Fitting an antibody Fv to a DUF982 domain protein

A surface that mixes arginines with small nonpolar side chains and exposed backbone poses an awkward chemical problem: a binder has to cover the nonpolar parts without stripping water from polar groups it cannot satisfy. Such is the site on our target, a DUF982 domain-containing protein from Phyllobacteriaceae. Every structure here is computed, and every effect comes from comparing modelled interfaces, with nothing measured.

The target sequence is: MTATNVQFPEPVVLRTGDRVLEIRDAMQAAQTLAEAWPATRGKWYHAANRACRSAVRGETSPQLARNMFVQAVDESRLGA

The starting Fv is: VH: EVQLVESGGGLVQPGGSLRLSCAASGFTLSRYDIHWVRQAPGKGLEWVGWILLINGDTDYADSVKGRFTISADTSKNTAYLQMNSLRAEDTAVYYCARQGFGLPYWGQGTLVTVSS VL: DIQMTQSPSSLSASVGDRVTITCRASQDIDDELAWYQQKPGKAPKLLIYSADTLQSGVPSRFSGSGSGTDFTLTISSLQPEDFATYYCQQDYTARLTFGQGTKVEIK

The predicted pose of the binder on its target:
């Protein structure tokens, strides 16, 4: 059985300009990190990238991935 | 379907200026990291610069910093590469590409030739 | 900036051969590396992302491996349409960099 439950326990809310995005699972988080991330890509960006991709592969928990993603959001000032 | 189409290439003298366009369709350009990548004839790929319009982030390769500027017009869903103080070594095919996991979407490229 | 060094710069091979191309990063880039194929007059085509993940529509004879600083692209059985130039590229930072390319030619 491949890992199929990558949903975050709670969504993470991002604010970018006028827009609000709800990030609900580790795959969506990984896509956001890959497709549309600001220039500030420090230690938390990379930790989140690893944790979210690992959660998608079923190798780590969605809760850990969410915790790392929240830190990356804070690092890049994308939080509300 | 995601498409990118570059235009505006041509022949220009050293010291001149040229503006390239990257027209996007199938997605909202301002929501994604957009890169410019160039390739001199017979040579490899060289990253030129990058923009994320939502927050205004840009960065440029050292070889073009101060001379090239990336911008976008959201009403036209189009990114631009403004090239100033052009040099012979800027001769290349210029691609725009949309970031994903890697760079899955590329335009066909537009040729810029800088020659006397 | 992160320098990407490919080896070899070119190689000659026959249809059916196993081909291996290497890429070395000047610093640890985790698995944030992509491989591209480019044919003359065409834009690059993404083959592999995240070091080992095959892009949709890419034949399974292509595979990637590695993490940290050393990465490998393998073509298990070379086909006529695989004669092209291959590039590695890091996206560990927003300032992307490419390897210099490896030209795969018909022997």
């Amino acid at each position: 059985m491949t890992a199929t439950n990558v949903q975050f326990p709670e969504p993470v809310v991002l604010r970018t300009g006028d827009r609000v995005l709800e990030i609900r699972d580790a795959m969506q988080a990984a896509q956001t990190l890959a497709e549309a991330w600001p220039a500030t890509r420090g230690k938390w960006y990379h930790a989140a990238n690893r944790a979210c991709r690992s959660a998608v592969r079923g190798e780590t928990s969605p809760q850990l991935a969410r915790n790392m993603f929240v830190q990356a959001v804070d690092e890049s000032r994308l939080g509300a | 379907e995601v498409q990118l189409v570059e235009s505006g290439g041509g022949l220009v003298q050293p010291g001149g200026s040229l503006r390239l366009s990257c027209a996007a369709s199938g997605f909202t350009l301002s929501r994604y990291d957009i890169h410019w990548v160039r390739q001199a004839p017979g040579k490899g790929l060289e990253w030129v610069g990058w923009i994320l319009l939502i927050n205004g982030d840009t960065d440029y390769a050292d070889s073009v910093k101060g001379r090239f500027t990336i911008s976008a017009d959201t009403s036209k869903n189009t990114a631009y590469l403004q090239m100033n103080s052009l040099r012979a070594e800027d001769t290349a095919v210029y691609y725009c590409a949309r970031q994903g996991f890697g760079l899955p979407y590329w335009g066909q490229g537009t040729l810029v030739t800088v020659s006397s | 900036d992160i320098q990407m060094t490919q080896s070899p710069s070119s190689l000659s091979a026959s249809v059916g051969d196993r081909v291996t191309i290497t890429c070395r990063a000047s610093q640890d880039i985790d698995d944030e590396l992509a491989w591209y194929q480019q044919k003359p007059g065409k834009a690059p085509k993404l083959l592999i992302y995240s070091a080992d993940t095959l892009q949709s529509g890419v034949p399974s004879r292509f595979s990637g491996s590695g993490s940290g600083t050393d990465f490998t692209l393998t073509i298990s059985s070379l086909q006529p349409e695989d004669f092209a130039t291959y590039y590695c590229q890091q996206d560990y930072t927003a300032r992307l960099t490419f390897g210099q390319g490896t030209k795969v030619e018909i022997k």

Numbering runs sequentially along each chain. At the outset, the heavy chain covers the target's helix end and loop from Ala34 to Ala39, while acidic light-chain residues face the target's Arg50 and Arg53. Each round mutates the current lead, initially this Fv.

Round 1 makes heavy p.Asn55Met, and the predicted effect on binding is an improvement. In CDR-H2, the asparagine only grazes the target's Pro38, whereas methionine lies against Thr16, Pro38 and Leu78. A flexible, nonpolar side chain probably suits this largely nonpolar patch better than an amide does. Light Glu32 loses its hydrogen bond to the target's His46, but the variant becomes the current lead.

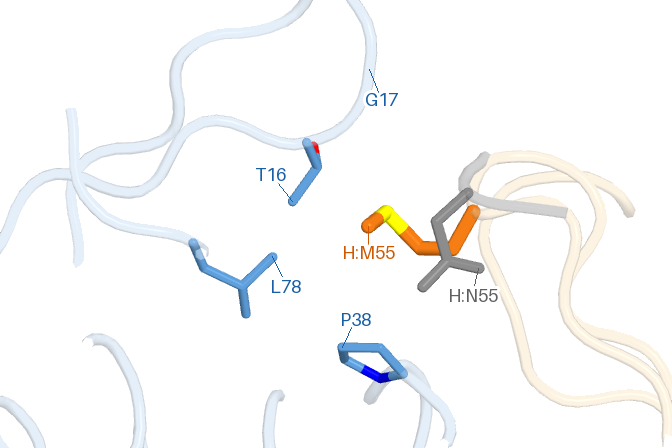
Heavy p.Asn55Met beside target Thr16, Pro38 and Leu78, with the old side chain gray, the new one orange and target residues blue. Here and below, any dashes link polar atoms that lie close in one sampled model; the text counts only contacts that most of the models share.

Relative to the current lead, heavy p.Phe101Val, in round 2, greatly weakens the predicted association. The CDR-H3 phenylalanine rests on the target's helical Ala30, Gln31 and Ala34 and reaches Arg53. With valine there is no reliable pose to inspect. Alanines leave a helix face open to a broad ring, and valine is presumably too short to cover it.

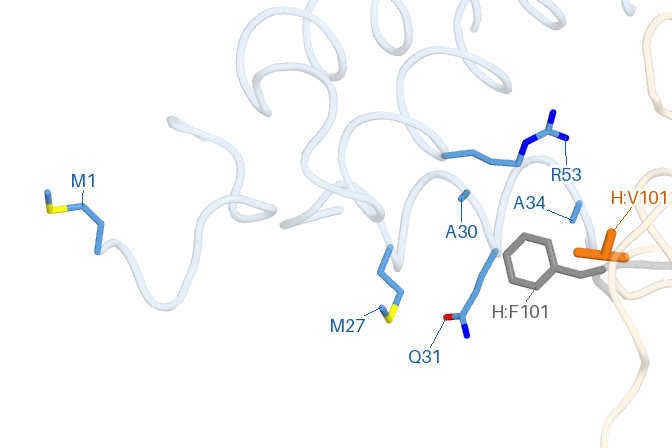
Heavy p.Phe101Val with target Ala30, Gln31, Ala34 and Arg53.

Introduce heavy p.Asp57Ser in round 3 and you get a steep decline in predicted binding. This CDR-H2 aspartate sits against the target's Pro38 and Ala39 and hydrogen-bonds to the Ala39 backbone. The serine variant cannot be placed with confidence, which suggests that a short hydroxyl is a poor substitute for a carboxylate at this loop.

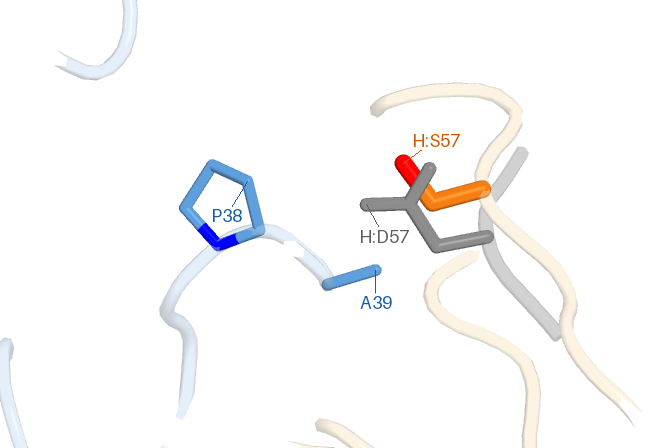
Heavy p.Asp57Ser with target Pro38 and Ala39.

Round 4 pairs heavy p.Gly100Asp with light p.Asp31Leu, and the computed effect is a large reduction in binding. Heavy Gly100 skims the target's Ala34 and Glu35, and light Asp31 forms a salt bridge with its Arg57. No dependable pose emerges. An acid near the target's Glu35 and the loss of an ion pair are both plausible costs, but they cannot be separated.

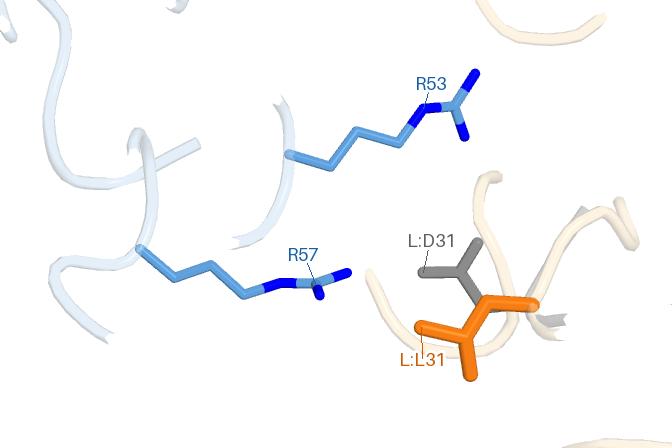
Light p.Asp31Leu, laid onto the earlier design's pose, with target Arg53 and Arg57.

In round 5, heavy p.Met55Val leaves the predicted association about where it was. Valine keeps the contacts with the target's Thr16 and Pro38 but falls short of Leu78. Nonpolar contact with the nearer residues therefore seems to be what counts. The current lead keeps methionine.

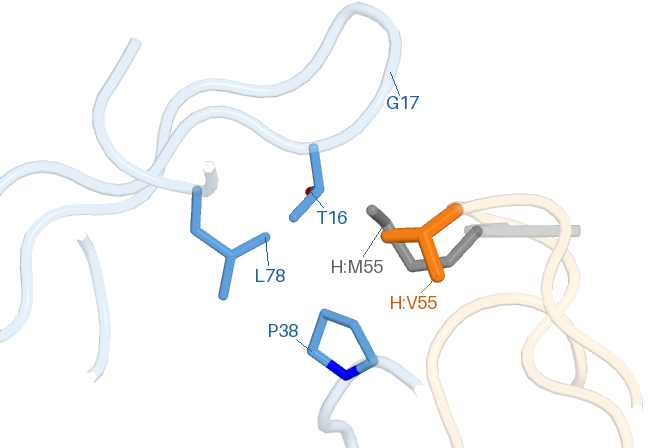
Heavy p.Met55Val with target Thr16, Pro38 and Leu78.

Put heavy p.Tyr32Ser together with light p.Asp30Ser, as round 6 does, and predicted binding falls sharply. The CDR-H1 tyrosine lies against the target's Glu35, while the CDR-L1 aspartate touches and ion-pairs with its Arg50. Serine offers neither a ring nor a charge, and the variant finds no convincing pose. Either loss could be responsible.

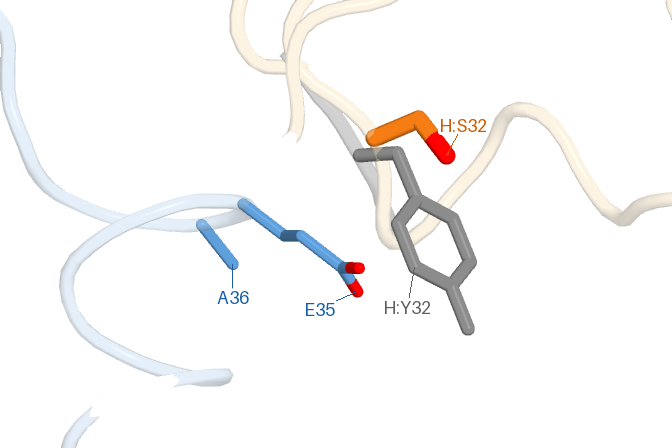
Heavy p.Tyr32Ser with target Glu35 and Ala36.

The expected effect of light p.Ala94Gly, in round 7, is a reduction in binding. The CDR-L3 alanine presses against the target's Arg41, which glycine hardly reaches. Light Glu32 also switches its hydrogen bond from the target's Asn49 to His46. The methyl group may be useful as packing for the arginine, or glycine may simply loosen the binder's loop.

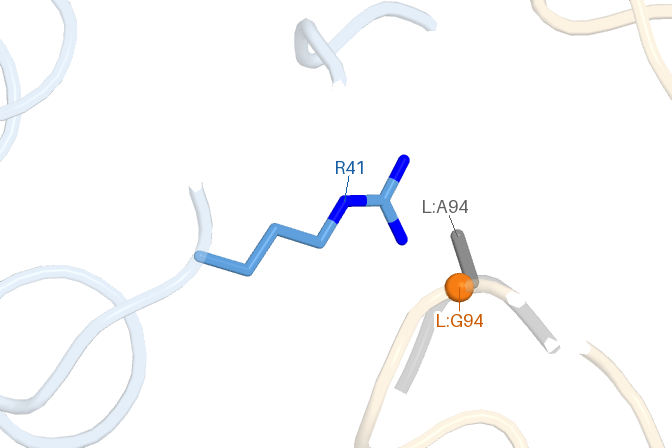
Light p.Ala94Gly with target Arg41.

Against the current lead, round 8's heavy p.Leu52Pro weakens the modelled association. Leucine covers the target's Ala36 and Trp37; proline merely brushes Trp37. Although some contacts form elsewhere, heavy Met55 comes off the target's Thr16 and heavy Asp57 loses its bond to the Ala39 backbone. Proline probably reshapes CDR-H2 as well as shortening its reach.

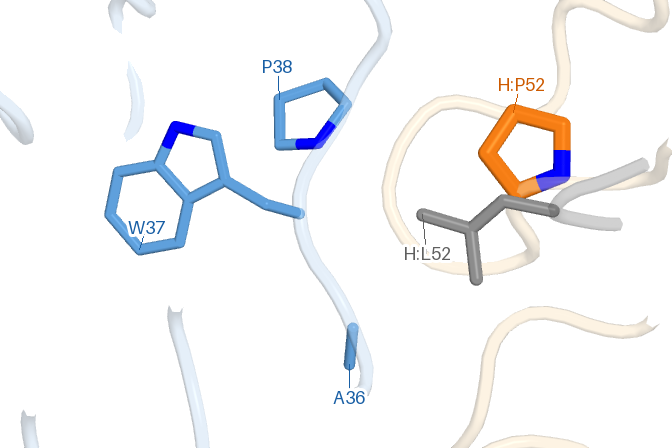
Heavy p.Leu52Pro with target Ala36, Trp37 and Pro38.

Combine heavy p.Gln99Glu and heavy p.Phe101Leu in round 9 and the result is a severe decline in predicted binding. The glutamine lies against the target's Glu35, so glutamate could bring like charges together, while leucine removes the ring from the helix face at target Ala30 to Ala34. The pose is too uncertain to read. The result agrees with round 2 without isolating either mutation.

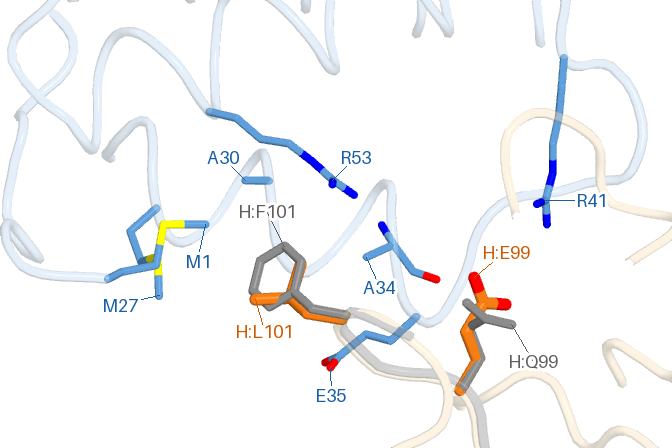
Heavy p.Phe101Leu and p.Gln99Glu, laid onto the earlier design's pose, with target Ala30, Ala34, Glu35 and Arg53.

Round 10 brings heavy p.Gln99Leu and light p.Asp30Glu, whose predicted effect is a reduction in binding. Leucine makes only glancing contact with the target's Ala34 and Glu35, giving up the glutamine's packing on Glu35. The longer light-chain acid retains both packing and salt bridge with the target's Arg50. That casts suspicion on the leucine, though it is not tested alone.

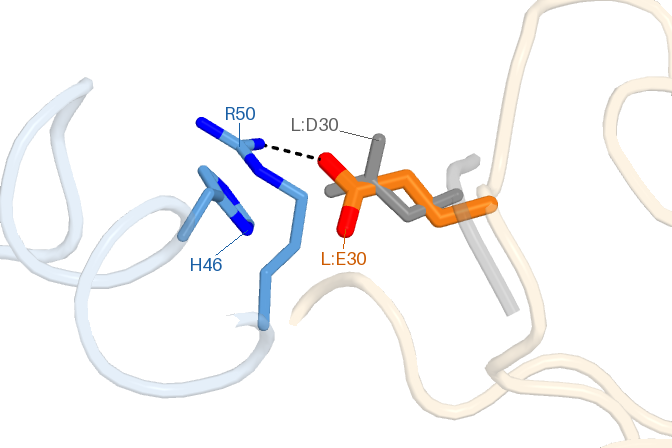
Light p.Asp30Glu with target His46 and Arg50.

In round 11, heavy p.Met55Glu with light p.Glu32Tyr loosens the predicted association. The new glutamate keeps the target's Pro38 but loses Thr16 and Leu78. The tyrosine packs and hydrogen-bonds with the target's His46 and Asn49, where light Glu32 had a bond to Asn49 and a salt bridge to Arg53. Charge on a nonpolar patch, the missing ion pair, or both may outweigh the new contacts.

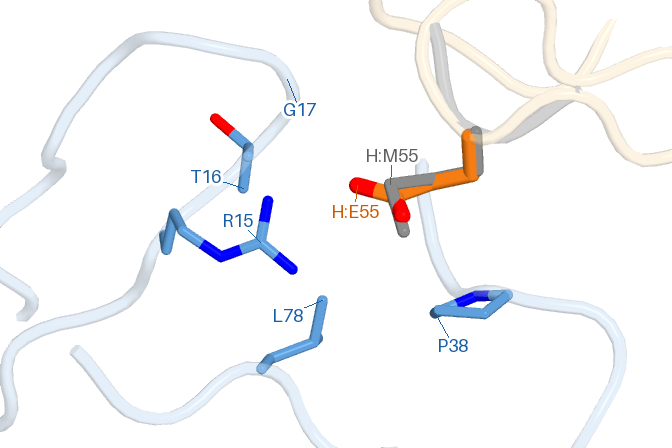
Heavy p.Met55Glu with target Thr16, Pro38 and Leu78.

Make light p.Asp52Asn in round 12 and you see essentially no shift in predicted binding. Neither side chain at this CDR-L2 position holds a steady contact with the target, so the charge appears to matter little in this setting. Light Glu32 loses its bond to the target's Asn49 at no evident cost. The aspartate stays.

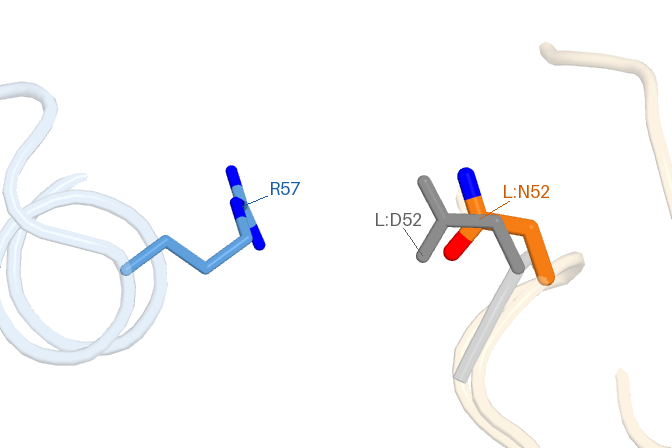
Light p.Asp52Asn with target Arg57.

Round 13 joins heavy p.Gln99Lys to light p.Asp31Thr, and the computed effect on binding is an improvement. Lysine trades the glutamine's packing on the target's Glu35 for a hydrogen bond to the Ala34 backbone. An amine should suit this spot, since carbonyls at a helix's C-terminal end often lack partners. Threonine gives up the salt bridge to the target's Arg57 and has no steady contact, but light Thr53 now hydrogen-bonds to that arginine, and heavy Asp33 bonds to the target's Trp37 backbone. Both mutations enter the current lead, with credit unassigned between them.

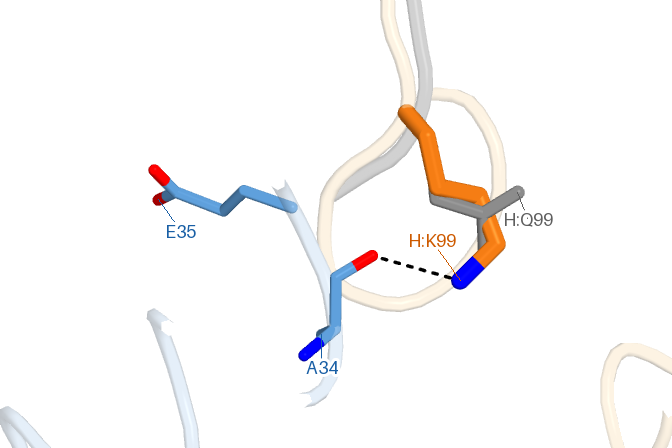
Heavy p.Gln99Lys with target Ala34 and Glu35.

Relative to that new lead, heavy p.Asp33Glu with light p.Ser50Arg, in round 14, strengthens the predicted association. The CDR-H1 glutamate keeps everything the aspartate had: backbone pairing and packing with the target's Glu35, a bond to the Trp37 backbone and a salt bridge to Arg41. It adds packing on Ala36.

Light Ser50 hydrogen-bonds to the target's Arg53, and its replacement packs against that residue and makes a backbone hydrogen bond with it, despite the like charge. The target's Arg53 also gains contact with light Thr31 and swaps its salt bridge from light Glu32 to light Asp52, which may offset the repulsion. Light Thr53 loses its bond to target Arg57. Either mutation could supply the gain, and both are carried forward.

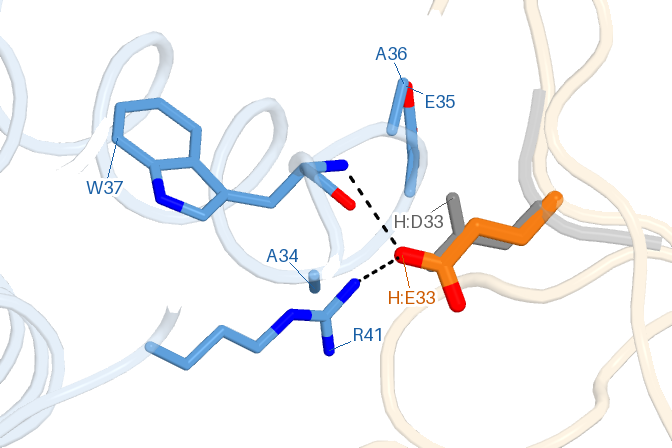
Heavy p.Asp33Glu with target Glu35, Ala36, Trp37 and Arg41.

Try heavy p.Arg31Tyr in round 15 and predicted binding stays much the same. The CDR-H1 arginine lies against the target's Arg19, like charges close together. Tyrosine keeps the packing without the charge, and heavy Ile54 gains contact with the same target residue. Apparently the repulsion costs little, and the current lead retains arginine.

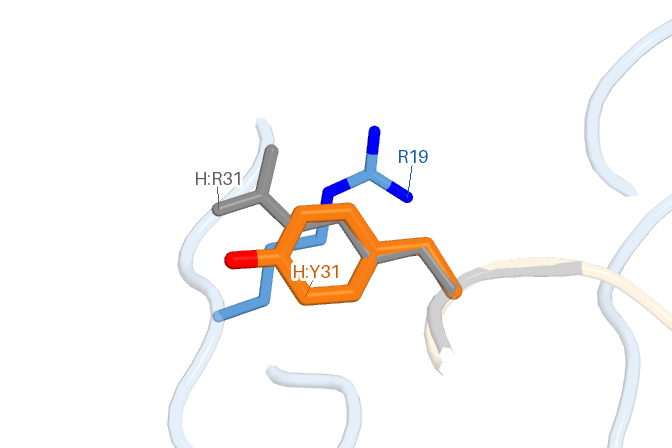
Heavy p.Arg31Tyr with target Arg19.

The modelled effect of heavy p.Gly100Phe, in round 16, is a large reduction in binding. The glycine passes lightly over the target's Ala34 and Glu35, and with phenylalanine no trustworthy pose is found. There may be no room for a side chain, or CDR-H3 may need glycine's backbone freedom. Either reading also fits the aspartate of round 4.

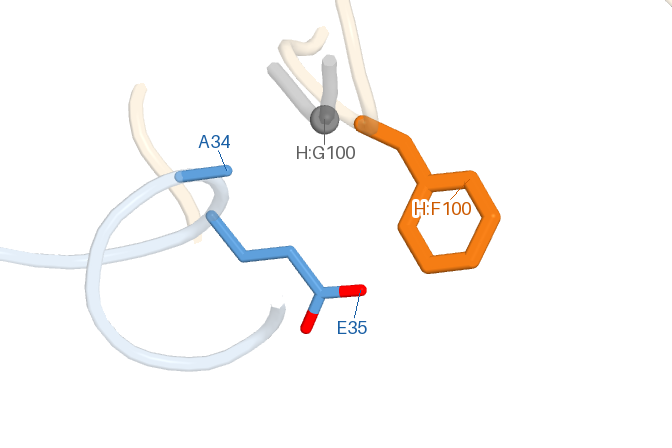
Heavy p.Gly100Phe with target Ala34 and Glu35.

In round 17, heavy p.Glu33Asn with heavy p.Leu52Glu markedly weakens the predicted association. Asparagine preserves the hydrogen bonds to the target's Glu35 and Trp37 backbone but loses the Arg41 salt bridge and the packing on Glu35. The new glutamate leaves the target's Ala36 and Trp37 for Pro38, and heavy Met55 slips off Thr16. Losing the ion pair and losing the nonpolar cover could each contribute.

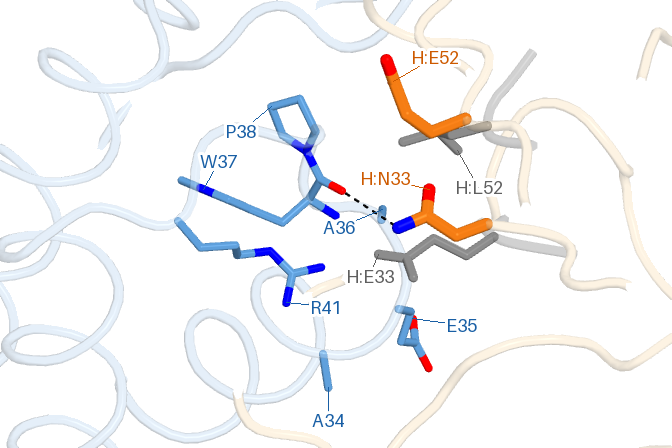
Heavy p.Glu33Asn and p.Leu52Glu with target Glu35, Ala36, Trp37, Pro38 and Arg41.

Introduce heavy p.Glu33Tyr and heavy p.Lys99Leu in round 18 and what you get is a steep decline in predicted binding. Tyrosine packs on the target's Ala36 and Trp37 and bonds to the backbone of Trp37 and Ala39, but cannot ion-pair with Arg41. Leucine forfeits the bond to the target's Ala34 backbone. Heavy Asp57 loses its own bond to target Ala39, and new light-chain contacts evidently do not compensate. Both mutations remove a charged partner, and their shares are unknown.

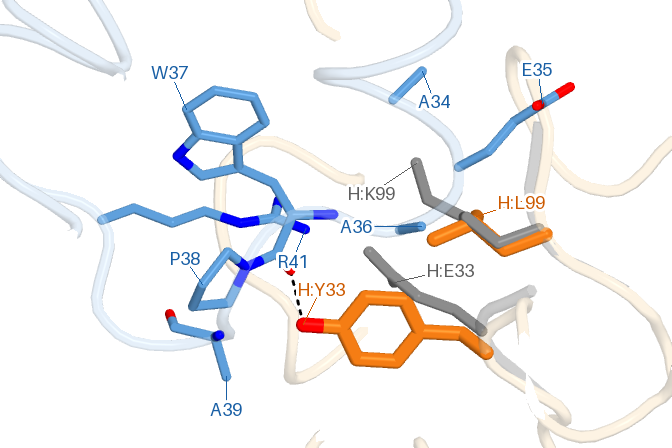
Heavy p.Glu33Tyr and p.Lys99Leu with target Ala34, Ala36, Trp37, Ala39 and Arg41.

The best design overall is the one from round 14, carrying heavy p.Asp33Glu, p.Asn55Met and p.Gln99Lys with light p.Asp31Thr and p.Ser50Arg. Its interface is modelled with confidence, and it is predicted to bind far better than the starting Fv.

Its sequence is: VH: EVQLVESGGGLVQPGGSLRLSCAASGFTLSRYEIHWVRQAPGKGLEWVGWILLIMGDTDYADSVKGRFTISADTSKNTAYLQMNSLRAEDTAVYYCARKGFGLPYWGQGTLVTVSS VL: DIQMTQSPSSLSASVGDRVTITCRASQDIDTELAWYQQKPGKAPKLLIYRADTLQSGVPSRFSGSGSGTDFTLTISSLQPEDFATYYCQQDYTARLTFGQGTKVEIK

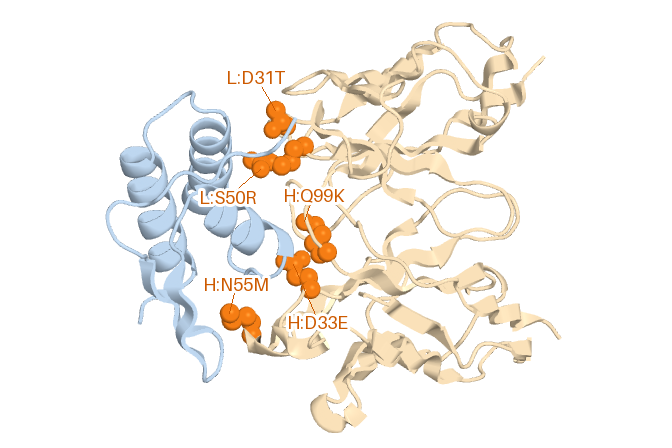
The whole final complex, with the target pale blue, the binder pale orange and side chains that differ from the start as orange spheres.

For this target, the predictions favor a close fit around its helix end and loop, from Ala30 to Arg41. Single mutations support a phenylalanine ring at heavy 101 against the helix, glycine at heavy 100, and aspartate at heavy 57 for the target's Ala39 backbone. They also support nonpolar side chains at heavy 52 and 55, leucine for the first and methionine or valine for the second, and alanine over glycine at light 94.

Paired mutations suggest, less firmly, an acid at heavy 33 for the target's Arg41 and lysine at heavy 99 for its Ala34 backbone, with heavy Tyr32 and light Asp30 worth keeping. In the final model, light Thr31, Arg50 and Asp52 surround the target's Arg53, and light Asp52 also pairs with target Arg57. Heavy 31 accepts arginine or tyrosine.

The predictions disfavor shrinking heavy Phe101 or Asp57, adding bulk at heavy 100, and putting proline at heavy 52. With the same caution about pairs, they also discourage acids on the nonpolar contacts of CDR-H2, leucine at heavy 99, and any trade that leaves the target's Arg41 without its carboxylate.